The starting design is a 94-residue helical minibinder aimed at an anti-sigma factor antagonist from Polymorphospora rubra. It has no well-defined position on the target, since the modelling cannot place it with confidence. All structures here are computer models, and every effect on binding is predicted from them rather than measured.

Target sequence: MTFSTFNDLASLDALTLTWVTVGDGRVVLSVTGEVDIATSGELDRTLANVLHRPSVHRIEVDLAGLRFLDASGILALLRGSDRARRRGCQLLLTNVTPGVRRVLQITGASSVLGLGDGR

Starting design: SLRDFFVKQMKEFVRDTEYEDSEEVEEKIEEIAKALEERDYDEVEELVEEISEILKDSENRILRTGFRAIILSIVEISGEPEFAEKLIEIMDKD

Backbone model:
């Protein structure tokens, strides 16, 4: 059995954030939908909540379902990364689509944010 | 407005990073917003260069990256692609 989540979450126009603890202080946060001025606060709050969990030392932000990312979303990720670093926690982005990668590159965020599968 | 939103976002971001000279940067960001409203693109270029020099000395790479993201988004909203290229050159002088 591969997945317990529904693909219906990817059909929403709003932002859907889910996370699971995968062992050894690792959390996978799945981001589906759009991060913009209306939704970026939710991303910011969720990252802060995950960082408050005991023994978290690695957060993998899975962007496979992310369809749109603007400057407000980039700021939320940068805040999360800065907060994680201050607590000895590593924040990585995974499954970054080509369009999101280009936005991260143009802004210079790709040099600051860890890209776990960006080779 | 979208411009007001991005100005607010940058001010909150600067405060979150506890940058010592944040008041000066915040004032210049507000001046950028005013200059864009007046379509005074030469003034925007000057202000972006000034902020870039201030942030260059801070060694706060997170703050510099956030500033770039906001400025590029504001320029894209303006619909002036040649201006966006000019600002990228200014911010990339380092």
């Amino acid at each position: 059995m591969t997945f317990s989540t529904f693909n219906d979450l990817a059909s929403l126009d709003a932002l859907t954030l889910t996370w699971v603890t995968v062992g050894d202080g690792r959390v996978v946060l799945s981001v589906t939908g759009e991060v913009d001025i209306a939704t970026s606060g939710e991303l910011d709050r969720t990252l802060a909540n995950v960082l408050h969990r005991p023994s978290v030392h690695r957060i993998e932000v899975d962007l496979a379902g992310l369809r749109f990312l603007d400057a407000s979303g980039i700021l939320a990720l940068l805040r999360g990364s800065d907060r994680a670093r201050r607590r000895g926690c590593q924040l990585l982005l995974t499954n970054v689509t080509p369009g999101v990668r280009r936005v991260l590159q143009i802004t210079g965020a790709s040099s600051v944010l860890g890209l776990g599968d960006g080779r | 407005s979208l411009r007001d939103f991005f100005v607010k976002q940058m001010k909150e971001f600067v405060r979150d990073t506890e940058y010592e000279d944040s008041e000066e940067v915040e004032e210049k960001i507000e001046e950028i917003a005013k200059a864009l409203e007046e379509r005074d693109y030469d003034e925007v270029e000057e202000l972006v260069e000034e902020i870039s020099e201030i942030l260059k000395d801070s060694e706060n790479r997170i703050l510099r990256t956030g500033f770039r993201a906001i400025i590029l988004s504001i320029v894209e909203i303006s619909g002036e692609p040649e201006f966006a290229e000019k600002l990228i050159e200014i911010m990339d002088k380092d």

Each candidate is made from, and compared with, the best design so far, which we call the reference.

## Candidate 1: F5L/Q9R/F13K

F5L/Q9R/F13K is predicted to diminish binding. The mutations strip two aromatic rings from the binder's first helix and add two positive charges. Neither version settles into a reliable pose, so there are no contacts to explain the difference, and the starting design remains the reference.

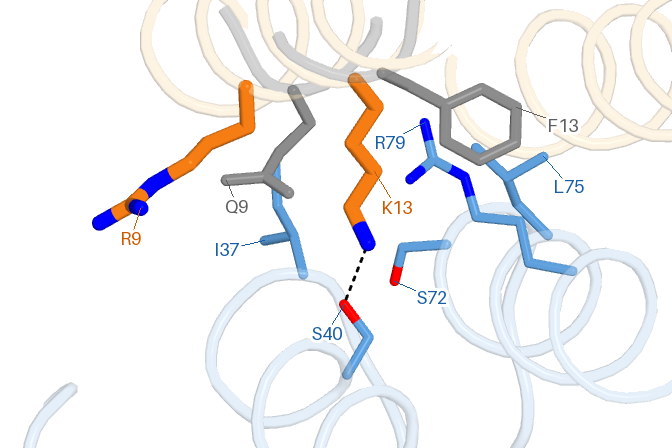
F13K and Q9R near target Ser72, Leu75 and Arg79, with the old binder laid onto the new pose, old side chains in gray, new ones in orange and target residues in blue. These views use one predicted model apiece and draw its polar contacts as dashes; the discussion ignores those that don't recur across predictions.

## Candidate 2: F6Y

F6Y is predicted to boost binding and becomes the reference. The binder now has a defined pose, in which its Tyr6 rests against target Ile37 and Ala71 and hydrogen-bonds to target Asp70. Tyrosine adds only a hydroxyl to phenylalanine, and that group plausibly fixes the ring where a hydrophobic patch meets a carboxylate.

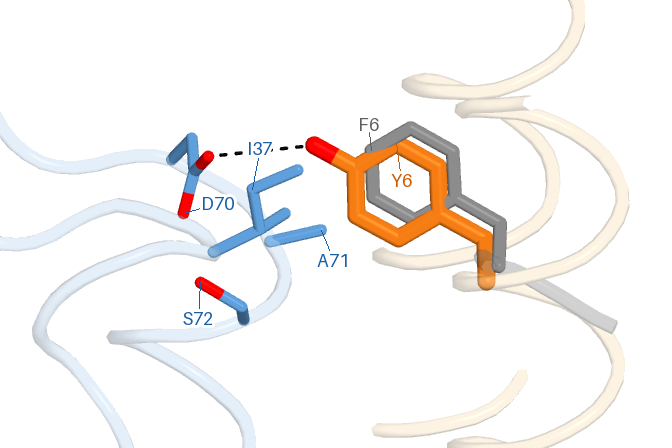
F6Y with target Ile37, Asp70, Ala71 and Ser72.

## Candidate 3: L2P/Q9K

With L2P/Q9K, predicted binding is essentially unchanged, and the reference stays. Binder Leu2 lies against target Ile37, which proline only grazes. Binder Gln9 brushes target Leu75 and Arg79, and lysine puts a like charge near that arginine. Both changes look unfavorable, yet the pair is tolerated.

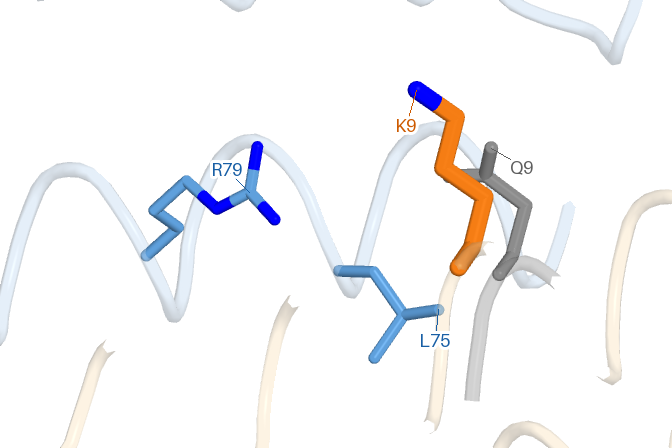
Q9K with target Leu75 and Arg79.

## Candidate 4: M10F/T65V

M10F/T65V is a far better predicted binder and takes over as the reference. Binder Thr65, on the fourth helix, contacts target Leu78 and Ala109; valine keeps both and adds Gly108 and Val112. Swapping a hydroxyl for a methyl should suit this nonpolar patch.

Binder Phe10 just reaches target Leu75, where methionine made no lasting contact, while binder Phe5 leaves target Ser72. Valine has the clearer contacts, but the gain belongs to the pair.

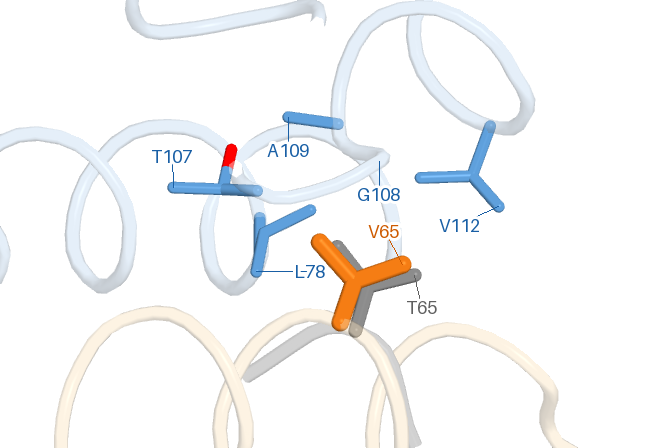
T65V with target Leu78, Gly108, Ala109 and Val112.

## Candidate 5: R61P/I62Y/I70V

R61P/I62Y/I70V leaves predicted binding about level and is not kept. In the binder, proline at 61 loosens the arginine's contact with target Val112, while tyrosine at 62 adds target Ser81 to the isoleucine's Leu78, Asp82 and Val112. Valine at 70 still meets target Leu75.

Elsewhere, binder Gln9 settles against target Leu75, and binder Asp16 pairs with target Arg86. Gains and losses may be cancelling.

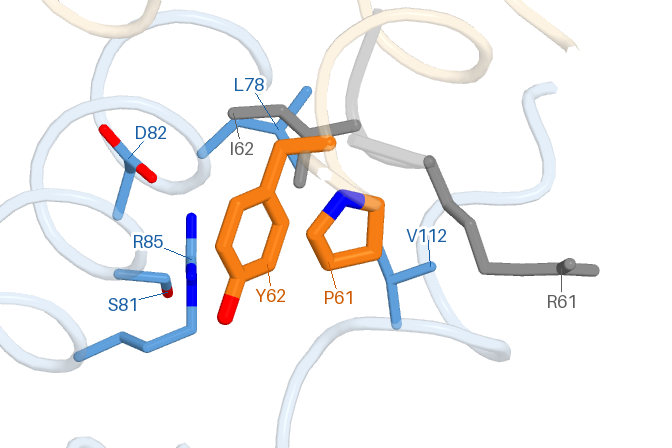
I62Y and R61P with target Leu78, Ser81, Asp82, Arg85 and Val112.

## Candidate 6: F5Y/F10M

F5Y/F10M is predicted to diminish binding sharply and is dropped. Binder residue 5 contacts target Ile37 with either ring. Returning to methionine at 10 removes the light touch on target Leu75, and binder Ala69 loses target Ile74. Phe10 may help support the binder's helices, though the new hydroxyl at 5 could also be costly.

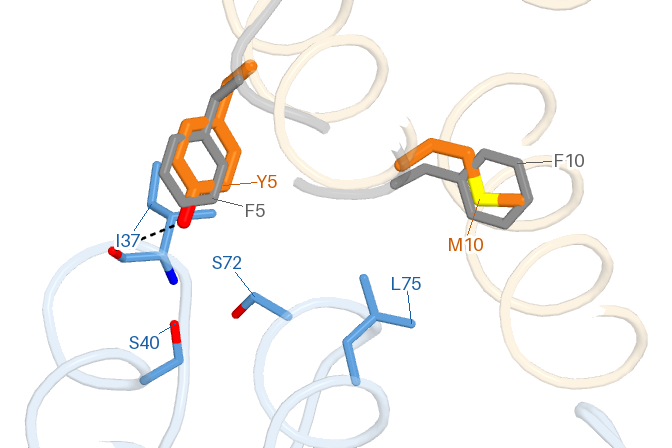
F5Y and F10M with target Ile37, Ser40, Ser72 and Leu75.

## Candidate 7: Y6I/I70F

Y6I/I70F makes a poorer predicted binder, so the reference holds. Isoleucine at binder position 6 keeps target Ile37 and reaches Ser72, but cannot hydrogen-bond to Asp70. Phenylalanine at binder position 70 loses target Leu75.

The first helix gains contacts with target Leu75 and Arg79, while the fourth gives up contacts with Ile74, Thr107 and Val112, suggesting an unfavorable shift in seating.

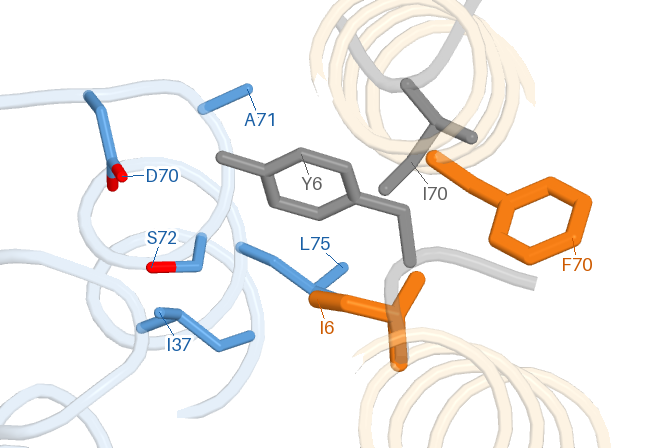
Y6I and I70F with target Ile37, Asp70, Ser72 and Leu75.

## Candidate 8: I70V

On its own, I70V makes no appreciable difference to predicted binding and is not adopted. The binder's valine meets target Leu75 as isoleucine does, so the extra carbon seems dispensable. Binder Asp16 picks up a backbone hydrogen bond with target Arg86, without evident benefit.

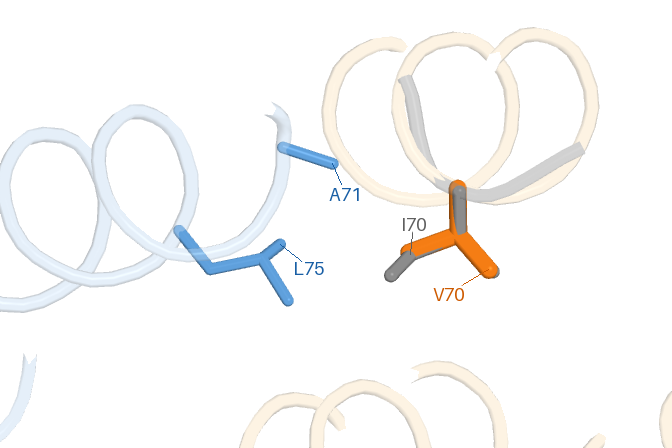
I70V with target Ala71 and Leu75.

## Candidate 9: D92N

D92N is predicted to diminish binding and is set aside. Neither side chain, on the binder's fifth helix, makes a persistent target contact. Binder Val65 and Ile88 actually gain contacts, with target Thr107 and Ile106 respectively, so the interface does not explain the loss.

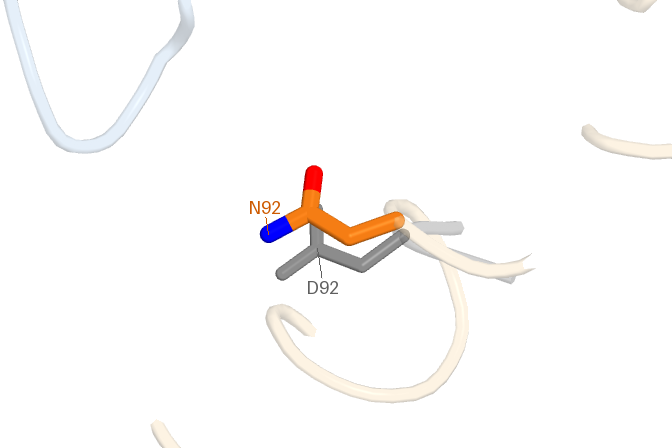
D92N, with no target residue near enough to draw.

## Candidate 10: F13V

F13V is a much poorer predicted binder and is discarded. Binder Phe13 spans target Leu75, Leu78 and Arg79, whereas valine reaches only Leu75. The loss spreads to the fourth helix, where binder Ile62 leaves target Leu78 and Val112, and binder Val65 also leaves Val112. This single mutation suggests that the large ring both covers the target helix and steadies the packing beside it.

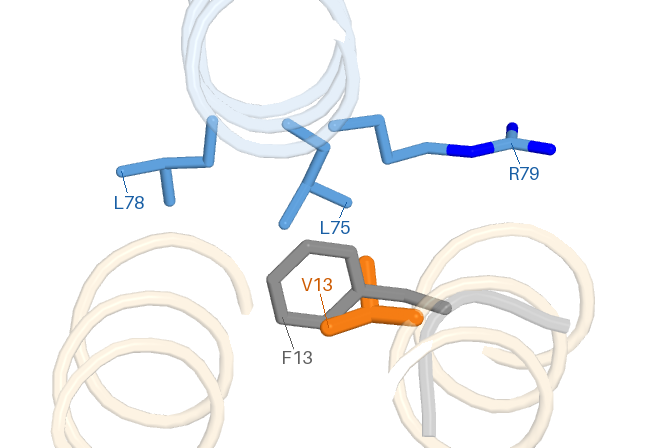
F13V with target Leu75, Leu78 and Arg79.

## Candidate 11: Y6G/S73M

Y6G/S73M is predicted to diminish binding greatly, and the reference stands. Glycine at binder position 6 abandons both target Ile37 and the Asp70 hydrogen bond, and may weaken the helix too. Methionine at 73 lies against target Ala71 and Ser72, where serine only skimmed Ala71.

Binder Arg61 gains a hydrogen bond to target Ser111, but binder Leu2 and Ala69 lose target Ile37 and Ile74. The missing tyrosine is a likely contributor.

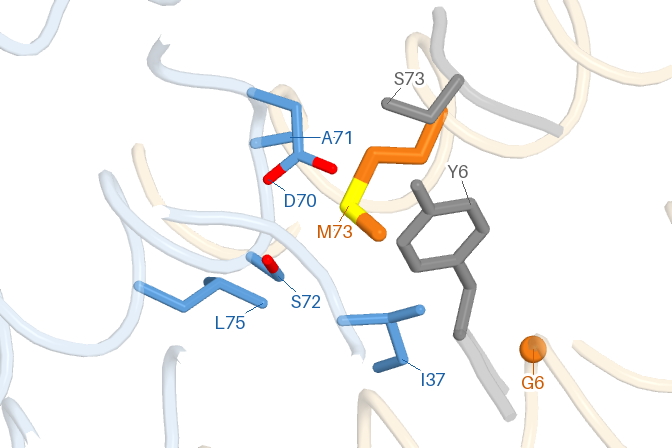
S73M and Y6G with target Ile37, Asp70, Ala71 and Ser72.

## Candidate 12: N60H/V65Y/R68Y

Predicted binding is greatly diminished by N60H/V65Y/R68Y, which is not retained. Tyrosine at binder position 65 hydrogen-bonds to target Ser111 but loses Leu78, perhaps because it is too long for the valine's niche. Tyrosine at 68 has only a glancing contact with target Thr107, against which arginine packs.

Histidine at 60 loses the binder loop's faint contacts with target Asp82 and Arg85. A new contact between binder Ile88 and target Ile106 does not compensate.

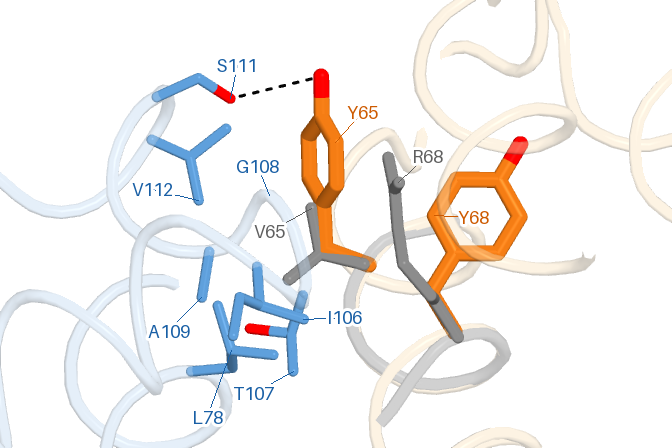
V65Y and R68Y with target Leu78, Thr107, Ser111 and Val112.

## Candidate 13: N60Q/R68Q

N60Q/R68Q is also a far poorer predicted binder, leaving the reference in place. Glutamine at binder position 60 drops the light contacts with target Asp82 and Arg85, and at 68 it merely brushes Thr107 and Gly108. Binder Ile62 loses target Leu78 and Val112.

Arginine's long chain may fit Thr107 better, or asparagine may shape the loop before the fourth helix. Since both change together again, we cannot tell which matters.

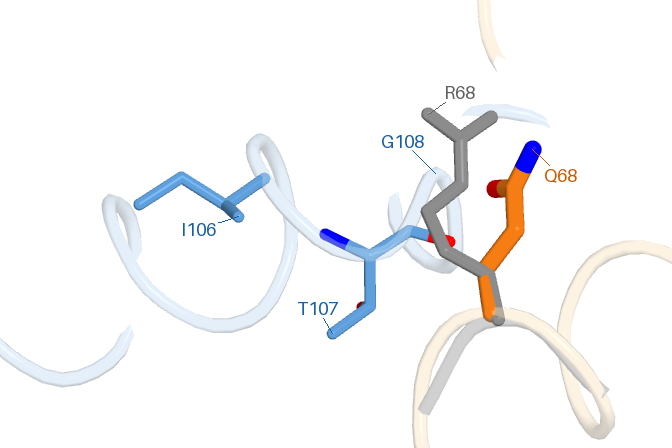
R68Q with target Ile106, Thr107 and Gly108.

## Candidate 14: Y6R/V65T/S73V

Y6R/V65T/S73V is predicted to diminish binding substantially and goes no further. Binder Arg6 keeps target Ile37, forms a salt bridge with Asp70 and hydrogen-bonds to Ser72, as binder Gln9 now does too. Valine at 73 sits more firmly on target Ala71.

However, threonine at 65 loses target Gly108 and returns a hydroxyl to the nonpolar patch, while binder Leu2 and Ile70 lose target Ile37 and Leu75. The new polar bonds apparently do not make up for poorer packing.

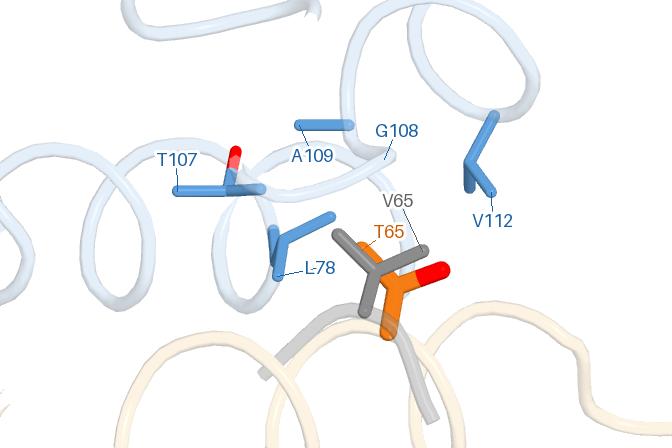
V65T with target Leu78, Gly108, Ala109 and Val112.

## Candidate 15: T17M/I62Y

T17M/I62Y is a better predicted binder and becomes the reference. Binder Thr17 only skims target Asp82 and Arg86, whereas the longer methionine lies against Arg79 and Asp82. Binder Tyr62 retains the isoleucine's contacts with target Leu78, Asp82 and Val112, and adds packing and hydrogen bonds with Ser81 and Arg85.

Tyrosine seems well suited to this boundary between nonpolar and polar surface. It brought no net gain in candidate 5, however, so its benefit may depend on the accompanying mutations.

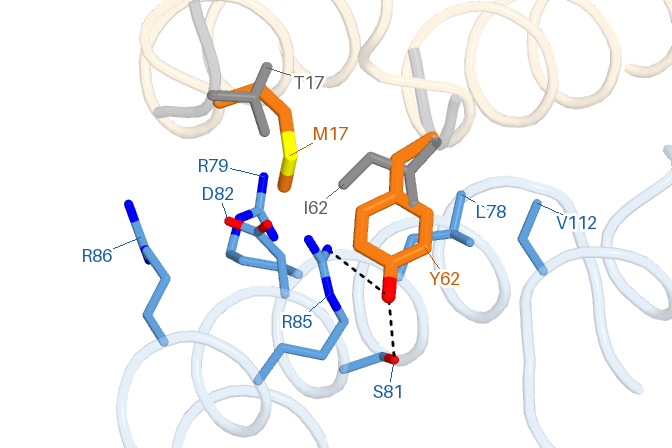
I62Y and T17M with target Leu78, Arg79, Ser81, Asp82 and Arg85.

## Candidate 16: Y6I/F10I/D16E

Y6I/F10I/D16E is predicted to diminish binding severely and is not carried forward. The isoleucines make no stable target contact, forfeiting Ile37 and Asp70 at binder position 6 and Leu75 at 10. Binder Glu16 extends the aspartate's salt bridge with target Arg79 to Arg83 as well.

Binder Arg68 and Leu72 gain contacts with target Thr107, while binder Arg61 loses its hydrogen bond to the target's Ser111 backbone. Losing two aromatic rings probably outweighs the additions.

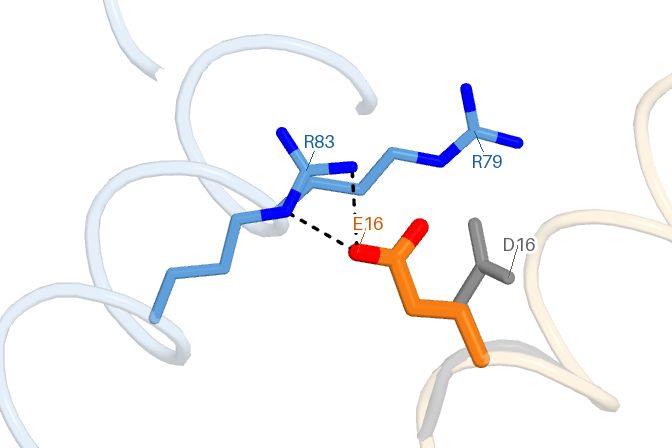
D16E with target Arg79 and Arg83.

## Candidate 17: E43K/E59G/G66A

E43K/E59G/G66A is predicted to boost binding and becomes the reference. Binder positions 43 and 59 make no sustained target contact before or after, and Ala66 grazes target Leu75 and Leu78 just as glycine does.

Nearby, binder Tyr6, Val65 and Leu72 gain packing with target Asp70, Thr107 and Ile106 respectively, while binder Glu18 loses a salt bridge to target Arg86. The effect looks indirect: alanine may stiffen the fourth helix, glycine may ease the preceding loop, or the reduced negative charge may help.

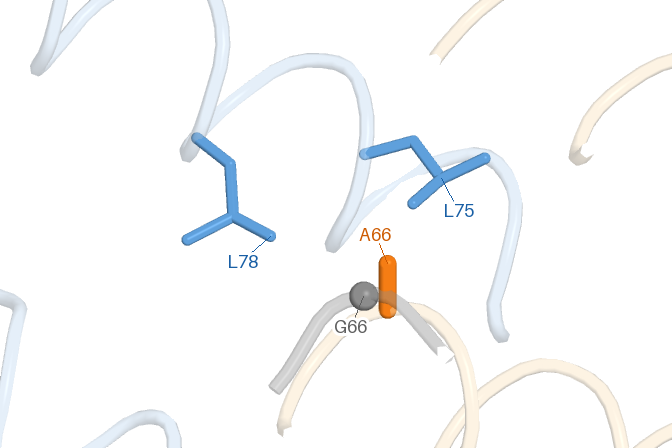
G66A with target Leu75 and Leu78.

## What the predictions favor

The best design is candidate 17, carrying F6Y/M10F/T17M/E43K/E59G/I62Y/T65V/G66A. It has a confidently modelled interface and is a far better predicted binder than the start.

Final design: SLRDFYVKQFKEFVRDMEYEDSEEVEEKIEEIAKALEERDYDKVEELVEEISEILKDSGNRYLRVAFRAIILSIVEISGEPEFAEKLIEIMDKD

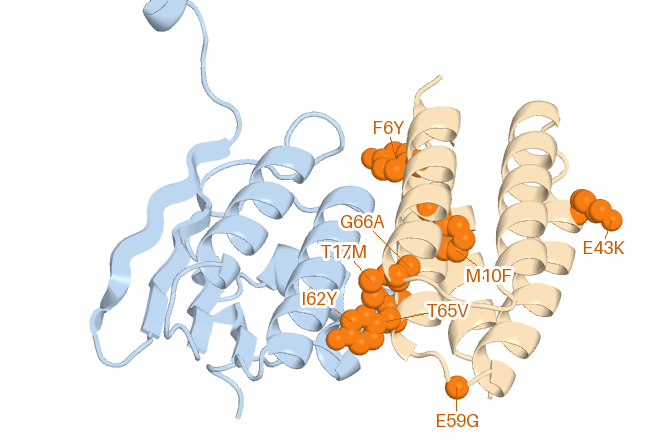
The final complex, with the target pale blue, the binder pale orange and side chains that differ from the start as orange spheres.

The predictions favor two binder helices covering the target's nonpolar surface around Leu75, Leu78 and Val112. On the first helix, single mutations support tyrosine at 6, joining target Ile37 to a hydrogen bond with Asp70, and a large ring at 13, spanning target Leu75, Leu78 and Arg79. Combined mutations point to phenylalanine at 10 and methionine at 17, while binder Phe5 covers target Ile37 and binder Asp16 pairs with target Arg79.

On the fourth helix, the evidence comes mostly from combinations. It favors compact, nonpolar valine at 65 against target Leu78 and the stretch from Thr107 to Val112, tyrosine at 62 reaching target Ser81, and arginine at 68 along target Thr107. Binder Ala69 fits closely against target Ala71, Ile74 and Thr107, and position 70 accepts isoleucine or valine.

The predictions argue against shrinking the binder's aromatics at 6, 10 and 13, putting polar or bulky residues at 65, and replacing Asn60 and Arg68 together. Even the remote Asp92 is better left alone. Extra salt bridges and hydrogen bonds are not expected to rescue a design that gives up its central packing.